# Minibinder swaps against a Streptomyces acyl carrier protein

Target, an acyl carrier protein from an unclassified Streptomyces (possibly one domain of it): MTVPRPLTKDELVRILASYGDRSPADVPDRVDSLEVAWVVHTVEERFGVELDLDDAQLTRMVTLDSVLDVLGSAVAAVAVAPDLPGPSAPSSPSALAVPGGERVGDTASGG

Starting binder, 89 residues: MSEKLRVLIKIFNYLQKLLRIELAKGDKDDEELLEEIEEAYDMLLDLYEEVKQSDDEEERKIGKEIIEAFGEFIEELKAEIAERAKKKR

The predicted pose of the binder on its target:
Amino acid sequence: MTVPRPLTKDELVRILASYGDRSPADVPDRVDSLEVAWVVHTVEERFGVELDLDDAQLTRMVTLDSVLDVLGSAVAAVAVAPDLPGPSAPSSPSALAVPGGERVGDTASGG
Amino acid sequence: MSEKLRVLIKIFNYLQKLLRIELAKGDKDDEELLEEIEEAYDMLLDLYEEVKQSDDEEERKIGKEIIEAFGEFIEELKAEIAERAKKKR
């Protein structure tokens, strides 16, 4: 179980650079249909999701920024479970346990 | 199913959608569209080369069917482009 991470423009550029076997500095701002297909596939593999983009989303992906916007939003939507069960209220005063994803930080070093 | 075949299938599906969207938008010249169609075909052929080397005969057959289906798809797109060009002169 991993914490959702955002898709960054840096990662997008690196995917395109690797696909075209060129340096990231040489990746143009325009993204064509072949590059879109490859990037979408690569993002699905890296994030472990299936995005199933619709025609409107595919139509928007023409530049680095638009691709990032569409894919970043799609990944975030899929990586977040459909509405968490129960009230996600700021805090239930319940004694519910800490989730297993907690790392260091605010430790309960009182233990 | 092998990862190579899965990639071929995924790319095949997205390219069909993307090329239809570009044709419908009409933002590109016929020449640009034809070039993109040829590049898309080349991309799938490159992916197919890896599937063609699979030691699973069923996977090789599926990959070949995908390439043949895409060939038919792009012929339809090319015919549509040619028909639009006739009307516009």

The site was mostly helical. Target residues Leu34, Val36, Ala37, Trp38, Val40 and Leu58 formed a hydrophobic surface, bordered by Ser33, His41, Thr59 and the acidic Asp32, Glu44, Glu45 and Asp55. The binder laid helix 1 along it, with some support from helix 2.

All structures and binding outcomes here were computed, and none were measured. A script chose the binder swaps, and each trial was compared with the baseline, the best design up to that point.

## Trial 1

Tyr14Met/Glu39Asp was predicted to leave the complex about as stable as before. Binder Tyr14 had packed against target Ala37, Val40 and Leu58 and hydrogen-bonded to Glu44. Methionine kept only Ala37 and Val40, while binder position 39 still just grazed target Leu34. The contacts did not explain why those losses went unpunished. The baseline stayed.

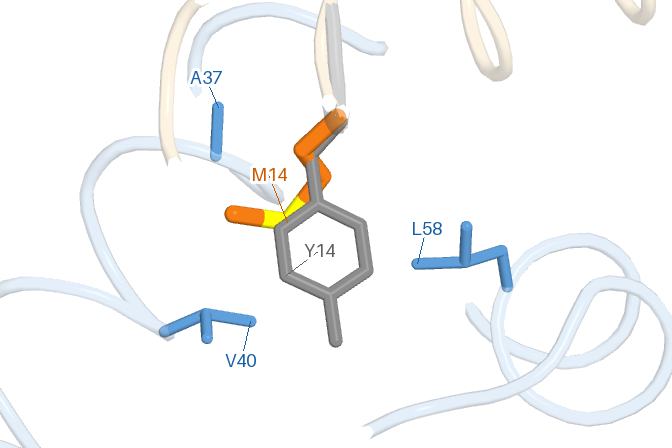
Tyr14Met near target Ala37, Val40 and Leu58, with the old binder laid onto the new pose, the old side chain gray, the new one orange and target residues blue. These views use one predicted model apiece and draw its polar contacts as dashes; the description keeps to bonds found in a majority of the models.

## Trial 2

With Tyr14Asn/Glu36Phe in the binder, predicted affinity fell. The short, polar Asn14 hardly reached target Val40 and lost tyrosine's other contacts. Phe36 lay against target Asp32, Ser33 and Leu34, removing a like-charge pairing with Asp32 but also a hydrogen bond to the Ser33 backbone. Binder Met43 lost target Trp38. Either swap could have been responsible, and neither was kept.

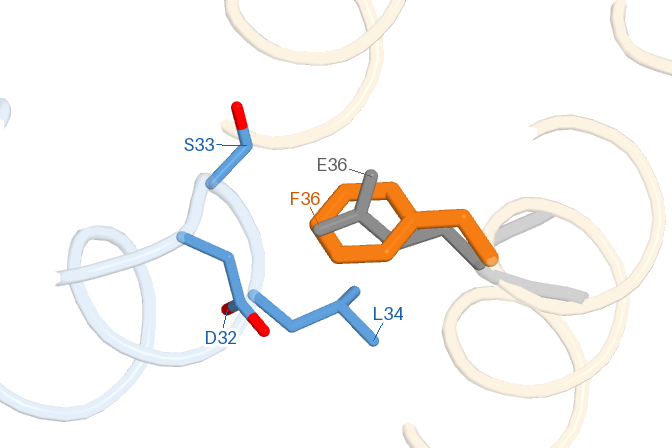
Glu36Phe beside target Asp32, Ser33 and Leu34, with the old binder laid onto the new pose.

## Trial 3

The Glu3Asn/Leu18Val/Ile21Trp/Glu22Gln variant was predicted to be detrimental and could not be placed reliably on the target. Binder Leu18 had sat against target Ser33, Val36, Ala37 and Leu58, and Ile21 against Leu58 and Thr59. Shrinking one and enlarging the other may have spoiled that fit, though the swaps at 3 and 22 could not be cleared. All were dropped.

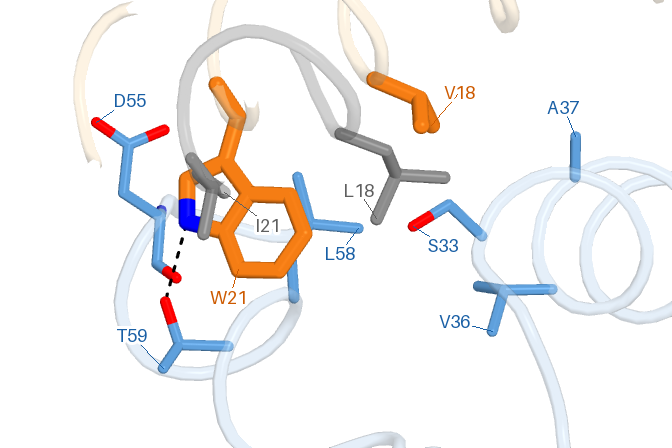
Ile21Trp and Leu18Val with target Ser33, Val36, Ala37, Asp55, Leu58 and Thr59.

## Trial 4

Lys17Arg stabilized the modelled complex. Lysine had only packed against target Leu58. Arginine kept that contact and added a salt bridge to target Asp55 and a hydrogen bond to the Leu53 backbone. Its longer side chain and broad guanidinium group probably let it serve both partners at once. This lone swap entered the baseline.

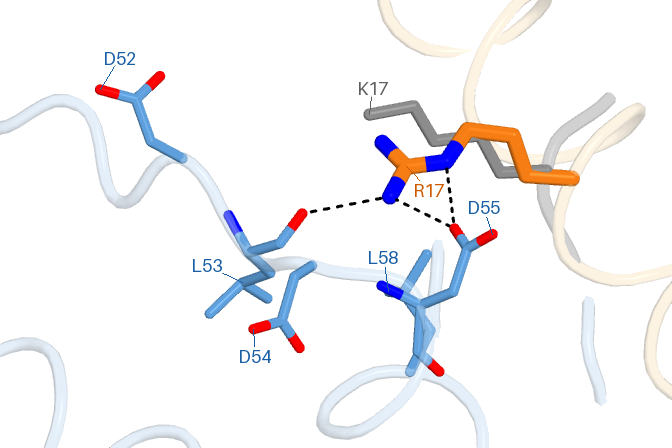
Lys17Arg beside target Leu53, Asp55 and Leu58.

## Trial 5

With Glu3Met/Gln16Arg, predicted affinity rose. Binder Glu3 had sat close to target Glu45, whereas neither Met3 nor Arg16 made a lasting contact. Relief of that repulsion was a plausible cause, as was a more positive binder facing an acidic site, but the swaps were not separated. Both were carried forward.

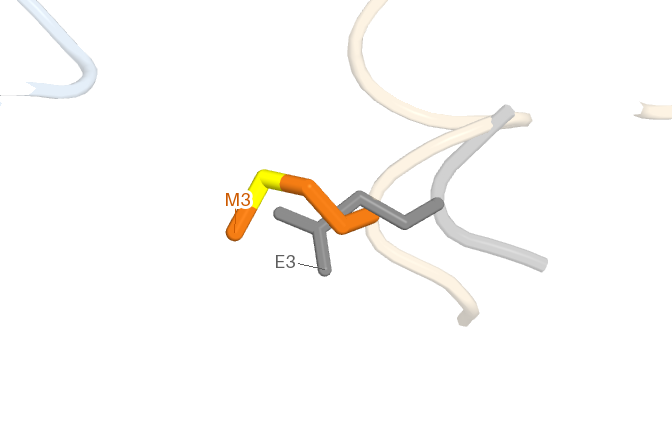
Glu3Met, with no target residue close enough to be drawn.

## Trial 6

Lys10Arg/Glu22Asp/Ser54Gln was computed to be beneficial. Arg10 retained lysine's salt bridge to target Glu44 and also packed against Glu50. Asp22 preserved the hydrogen bond to target Ser33, and loop position 54 stayed off the interface. Binder Glu36 moved away from the like charge of target Asp32, also leaving Leu34 and the Ser33 backbone. No single swap could take the credit, and all three joined the baseline.

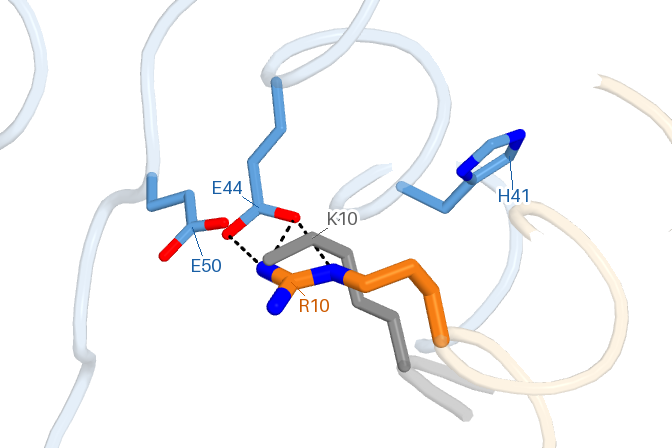
Lys10Arg with target His41, Glu44 and Glu50.

## Trial 7

Leu15Phe/Ile21Tyr was predicted to destabilize the complex severely. Phe15 still met target Leu34 and Ala37, but Tyr21 held only Thr59, where isoleucine had also reached Asp55 and Leu58. The binder shifted, bringing its Glu36 and Glu39 onto target Leu34 and taking Met43 off it. One or both rings were probably too bulky for the original seating. The baseline stayed.

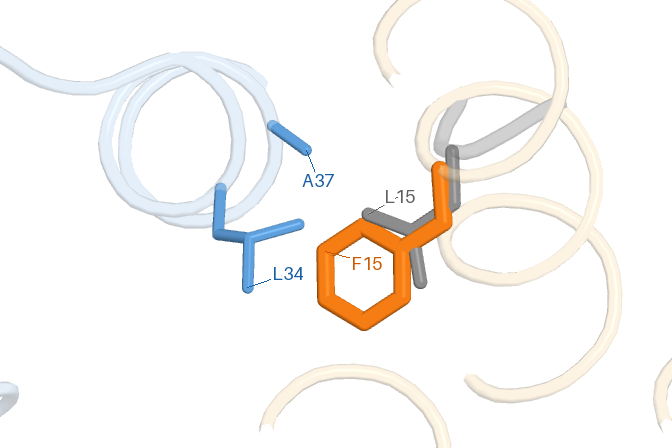
Leu15Phe against target Leu34 and Ala37.

## Trial 8

When Arg6Lys/Met43Val went into the binder, expected affinity fell. Position 6 had no lasting contact either way. Binder Met43 had reached from helix 2 to target Tyr19, Leu34 and Trp38, while valine only brushed the first two. Lost hydrophobic reach was the likelier explanation, and the pair was dropped.

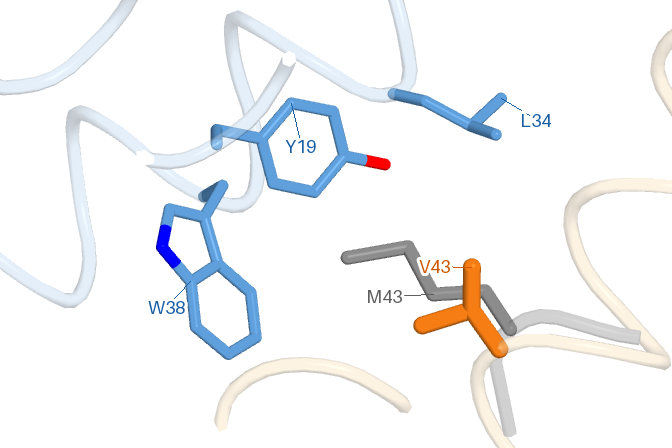
Met43Val facing target Tyr19, Leu34 and Trp38.

## Trial 9

The Leu18Ile variant was predicted to be detrimental. Isoleucine kept target Ser33, Val36 and Ala37 but lost Leu58. Binder Leu15 also left target Leu34, Ile21 left Thr59, and Glu36 gave up a hydrogen bond to Ser33, while binder Glu39 approached the like-charged target Asp32. Since the two side chains are isomers, this pointed to shape: branching next to the backbone seemed to unsettle the surrounding fit. Leu18 stayed.

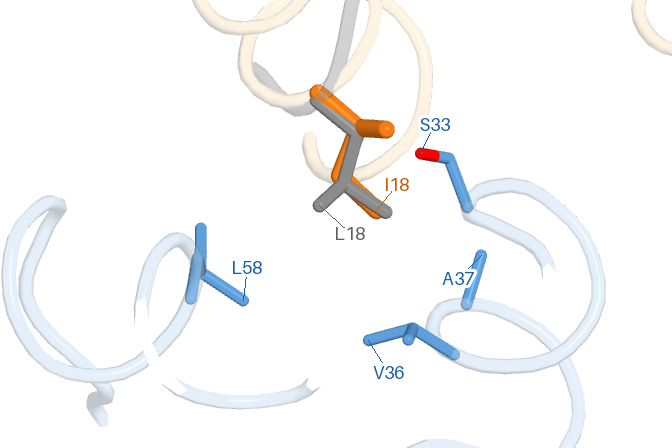
Leu18Ile among target Ser33, Val36, Ala37 and Leu58.

## Trial 10

Leu15Arg/Ile21Glu/Lys25Arg greatly destabilized the predicted complex, leaving no trustworthy binding mode. Binder Leu15 had covered target Leu34 and Ala37, and Ile21 had covered Asp55, Leu58 and Thr59, with Lys25 only at the fringe. Charges on this largely nonpolar surface would be costly to bury, and Glu21 might also have repelled target Asp55. Nothing was carried forward.

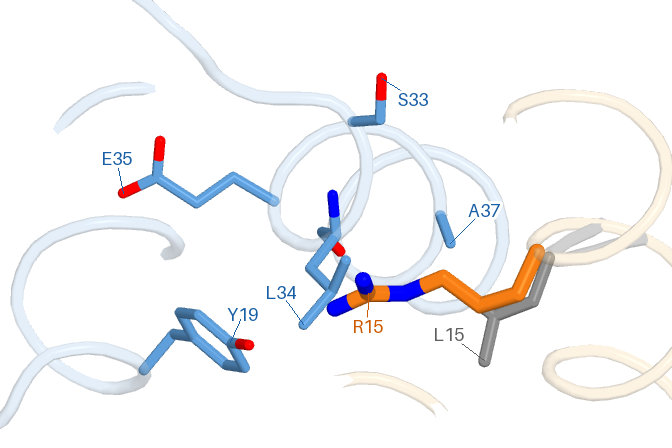
Leu15Arg near target Tyr19, Ser33, Leu34, Glu35 and Ala37, with the variant laid onto the earlier design's pose.

## Trial 11

With Leu18Met/Lys25Glu/Ala40Lys, predicted affinity fell sharply, and again no dependable pose emerged. Methionine may have fitted poorly in Leu18's place. Binder Lys25 had skimmed target Thr59 and Val62, and Ala40 had skimmed Leu34, so a reversed charge at 25 or a long lysine at 40 could also have interfered. The baseline stayed.

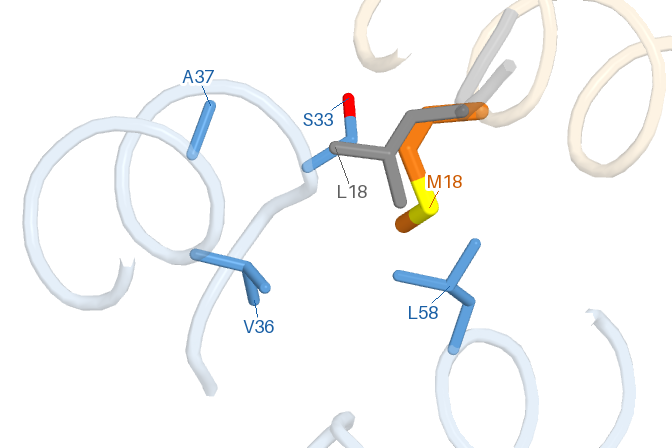
Leu18Met with target Ser33, Val36, Ala37 and Leu58.

## Trial 12

Tyr14Met/Ile21Leu was computed to be detrimental. Met14 packed against target Ala37, Val40 and Leu58 but lost tyrosine's packing and hydrogen bond with Glu44. Leu21 kept all of isoleucine's partners. The missing bond was a candidate cause, but Met14 had been tolerated in trial 1, so the altered shape at 21 or the newer baseline may have mattered. Both swaps were dropped.

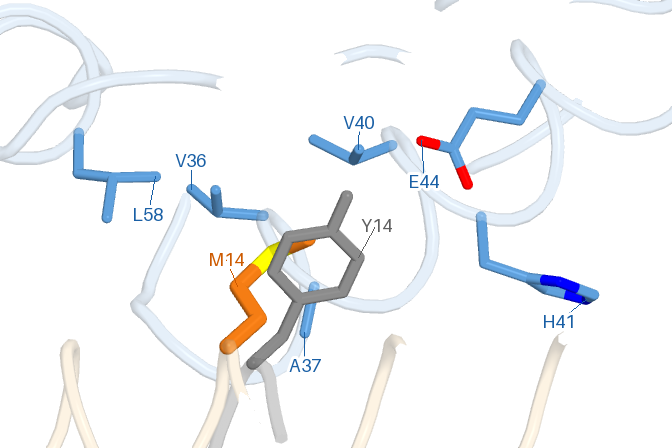
Tyr14Met with target Ala37, Val40, Glu44 and Leu58.

## Trial 13

Tyr14Asn/Tyr41Gln destabilized the modelled complex. Asn14 retained only target Ala37, losing Val40 and Glu44, and binder Arg10 came off target Glu50. Binder position 41 had no lasting target contact, though it could have affected the fold. As in trial 2, asparagine seemed too small and polar to cover this surface. The baseline stayed.

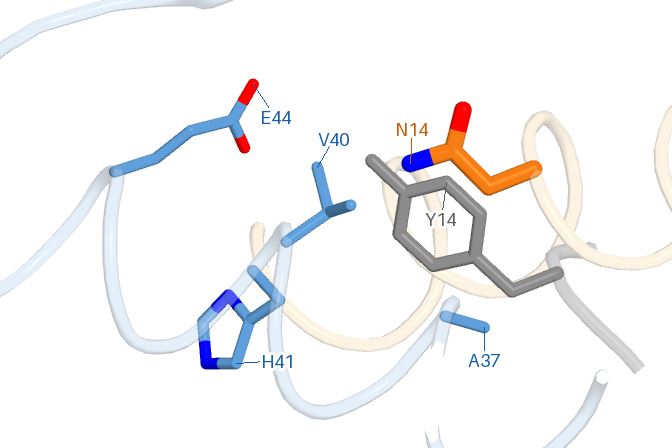
Tyr14Asn facing target Ala37, Val40, His41 and Glu44.

## Trial 14

With Arg10Tyr/Ile11Leu/Glu36Asn/Met43Ser, expected affinity fell steeply. Tyr10 packed against target His41 and Glu44, replacing the Glu44 salt bridge with a hydrogen bond, while binder Tyr14 lost its own bond to that glutamate. Leu11 lost target His41, and Asn36 lost Ser33. Ser43 hydrogen-bonded to target Tyr19 but no longer reached Trp38. The pose moved, and blame could not be apportioned. None of the swaps was kept.

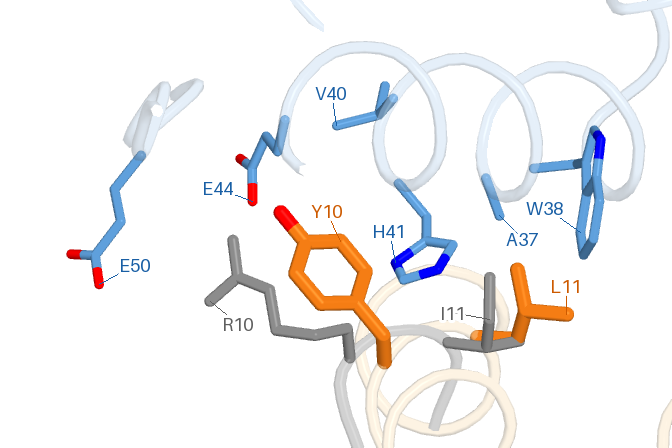
Arg10Tyr and Ile11Leu with target Ala37, Trp38, His41, Glu44 and Glu50.

## Trial 15

The Lys4Pro/Phe12Tyr variant was predicted to be beneficial. Neither position held a target contact before or after. Elsewhere, binder Arg10 traded target Glu44 and Glu50 for a salt bridge to Glu45, and binder Lys25 settled against target Thr59. Proline near the start of helix 1 might have adjusted its seating, but the contacts gave no clear explanation. Both swaps entered the baseline.

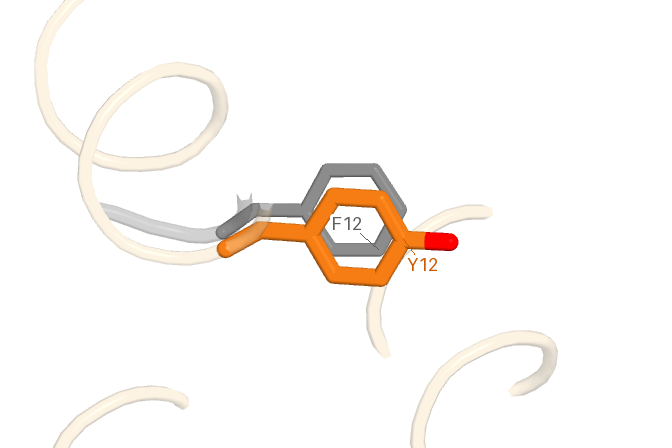
Phe12Tyr, with no target residue near enough to be drawn.

## Trial 16

Met3Arg/Val7Ala/Glu39Gln/Ile66Val stabilized the predicted complex. Arg3 formed a salt bridge with target Glu45, where methionine had made no contact, and Gln39 removed a negative charge near target Asp32. Ala7 still packed against target His41, and Val66 in helix 3 stayed off the interface. Binder Arg10 regained target Glu44, and Tyr14 regained Leu58. Better charge matching was a plausible, though unisolated, cause. All four were carried forward.

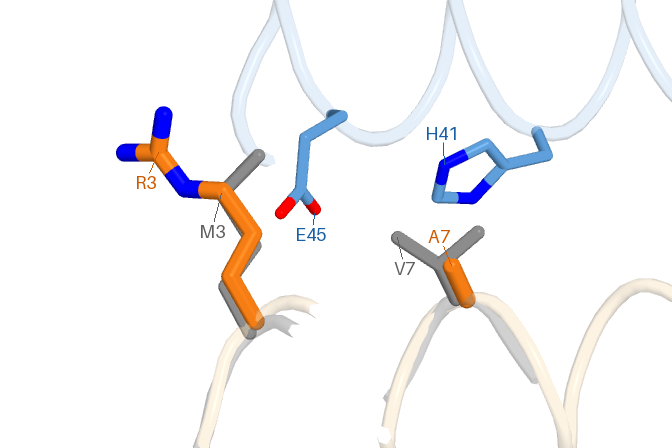
Val7Ala and Met3Arg with target His41 and Glu45, with the old binder laid onto the new pose.

## Trial 17

With Lys52Leu/Glu72Ala/Lys87Arg, predicted affinity held about level. These positions in helices 2 and 3 made no lasting target contact with either old or new side chains, which fitted the lack of effect. The baseline stayed.

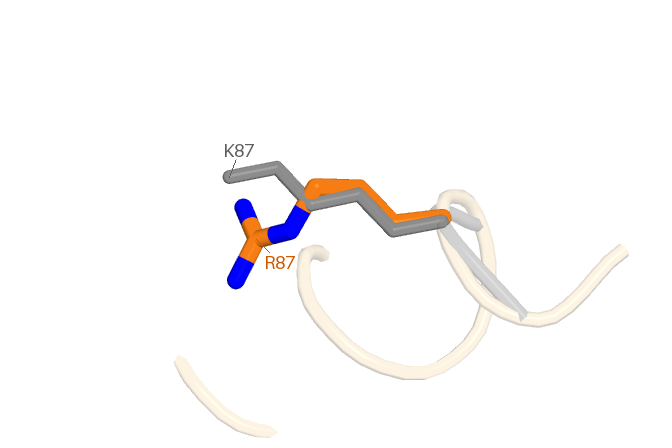
Lys87Arg, with the old binder laid onto the new pose and no target residue close enough to be drawn.

## The best design

The trial 16 design was the best overall, predicted to bind far better than the start and with a confidently modelled interface. It carried Glu3Arg/Lys4Pro/Val7Ala/Lys10Arg/Phe12Tyr/Gln16Arg/Lys17Arg/Glu22Asp/Glu39Gln/Ser54Gln/Ile66Val.

Final binder: MSRPLRALIRIYNYLRRLLRIDLAKGDKDDEELLEEIEQAYDMLLDLYEEVKQQDDEEERKIGKEVIEAFGEFIEELKAEIAERAKKKR

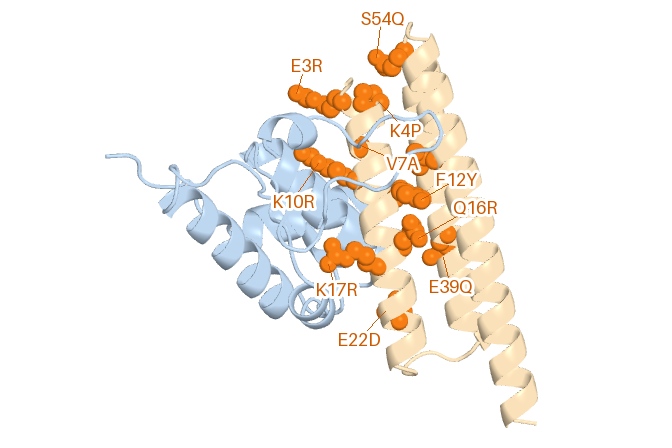
The whole final complex, with the target pale blue, the binder pale orange and side chains that differ from the start as orange spheres.

## What the target wants

The predictions favored a closely fitted hydrophobic stripe on binder helix 1: Ile11, Leu15, Leu18 and Ile21, spanning target His41, Trp38, Ala37, Leu34, Val36 and Leu58. Leucine's shape mattered at 18, where even isoleucine alone did worse. Binder Tyr14 combined packing with a hydrogen bond to target Glu44, although methionine was tolerated once. The long Met43 extended the nonpolar contact to target Tyr19, Leu34 and Trp38.

Around this core, the predictions favored arginines facing the target's acids. Binder Arg3 and Arg6 paired with target Glu45, Arg10 with Glu44 and Glu45, and Arg17 with Asp55. Only Arg17 was shown to help on its own. Binder Asp22 and Glu36 supplied hydrogen bonds to target Ser33, and alanine sufficed at binder position 7 against target His41.

The predictions disfavored variants with aromatic or charged residues at binder positions 15 and 21, asparagine at 14, or short side chains at 43, though each came with other swaps. They also leaned against acids at binder positions 3 and 39, where these faced target Glu45 and Asp32.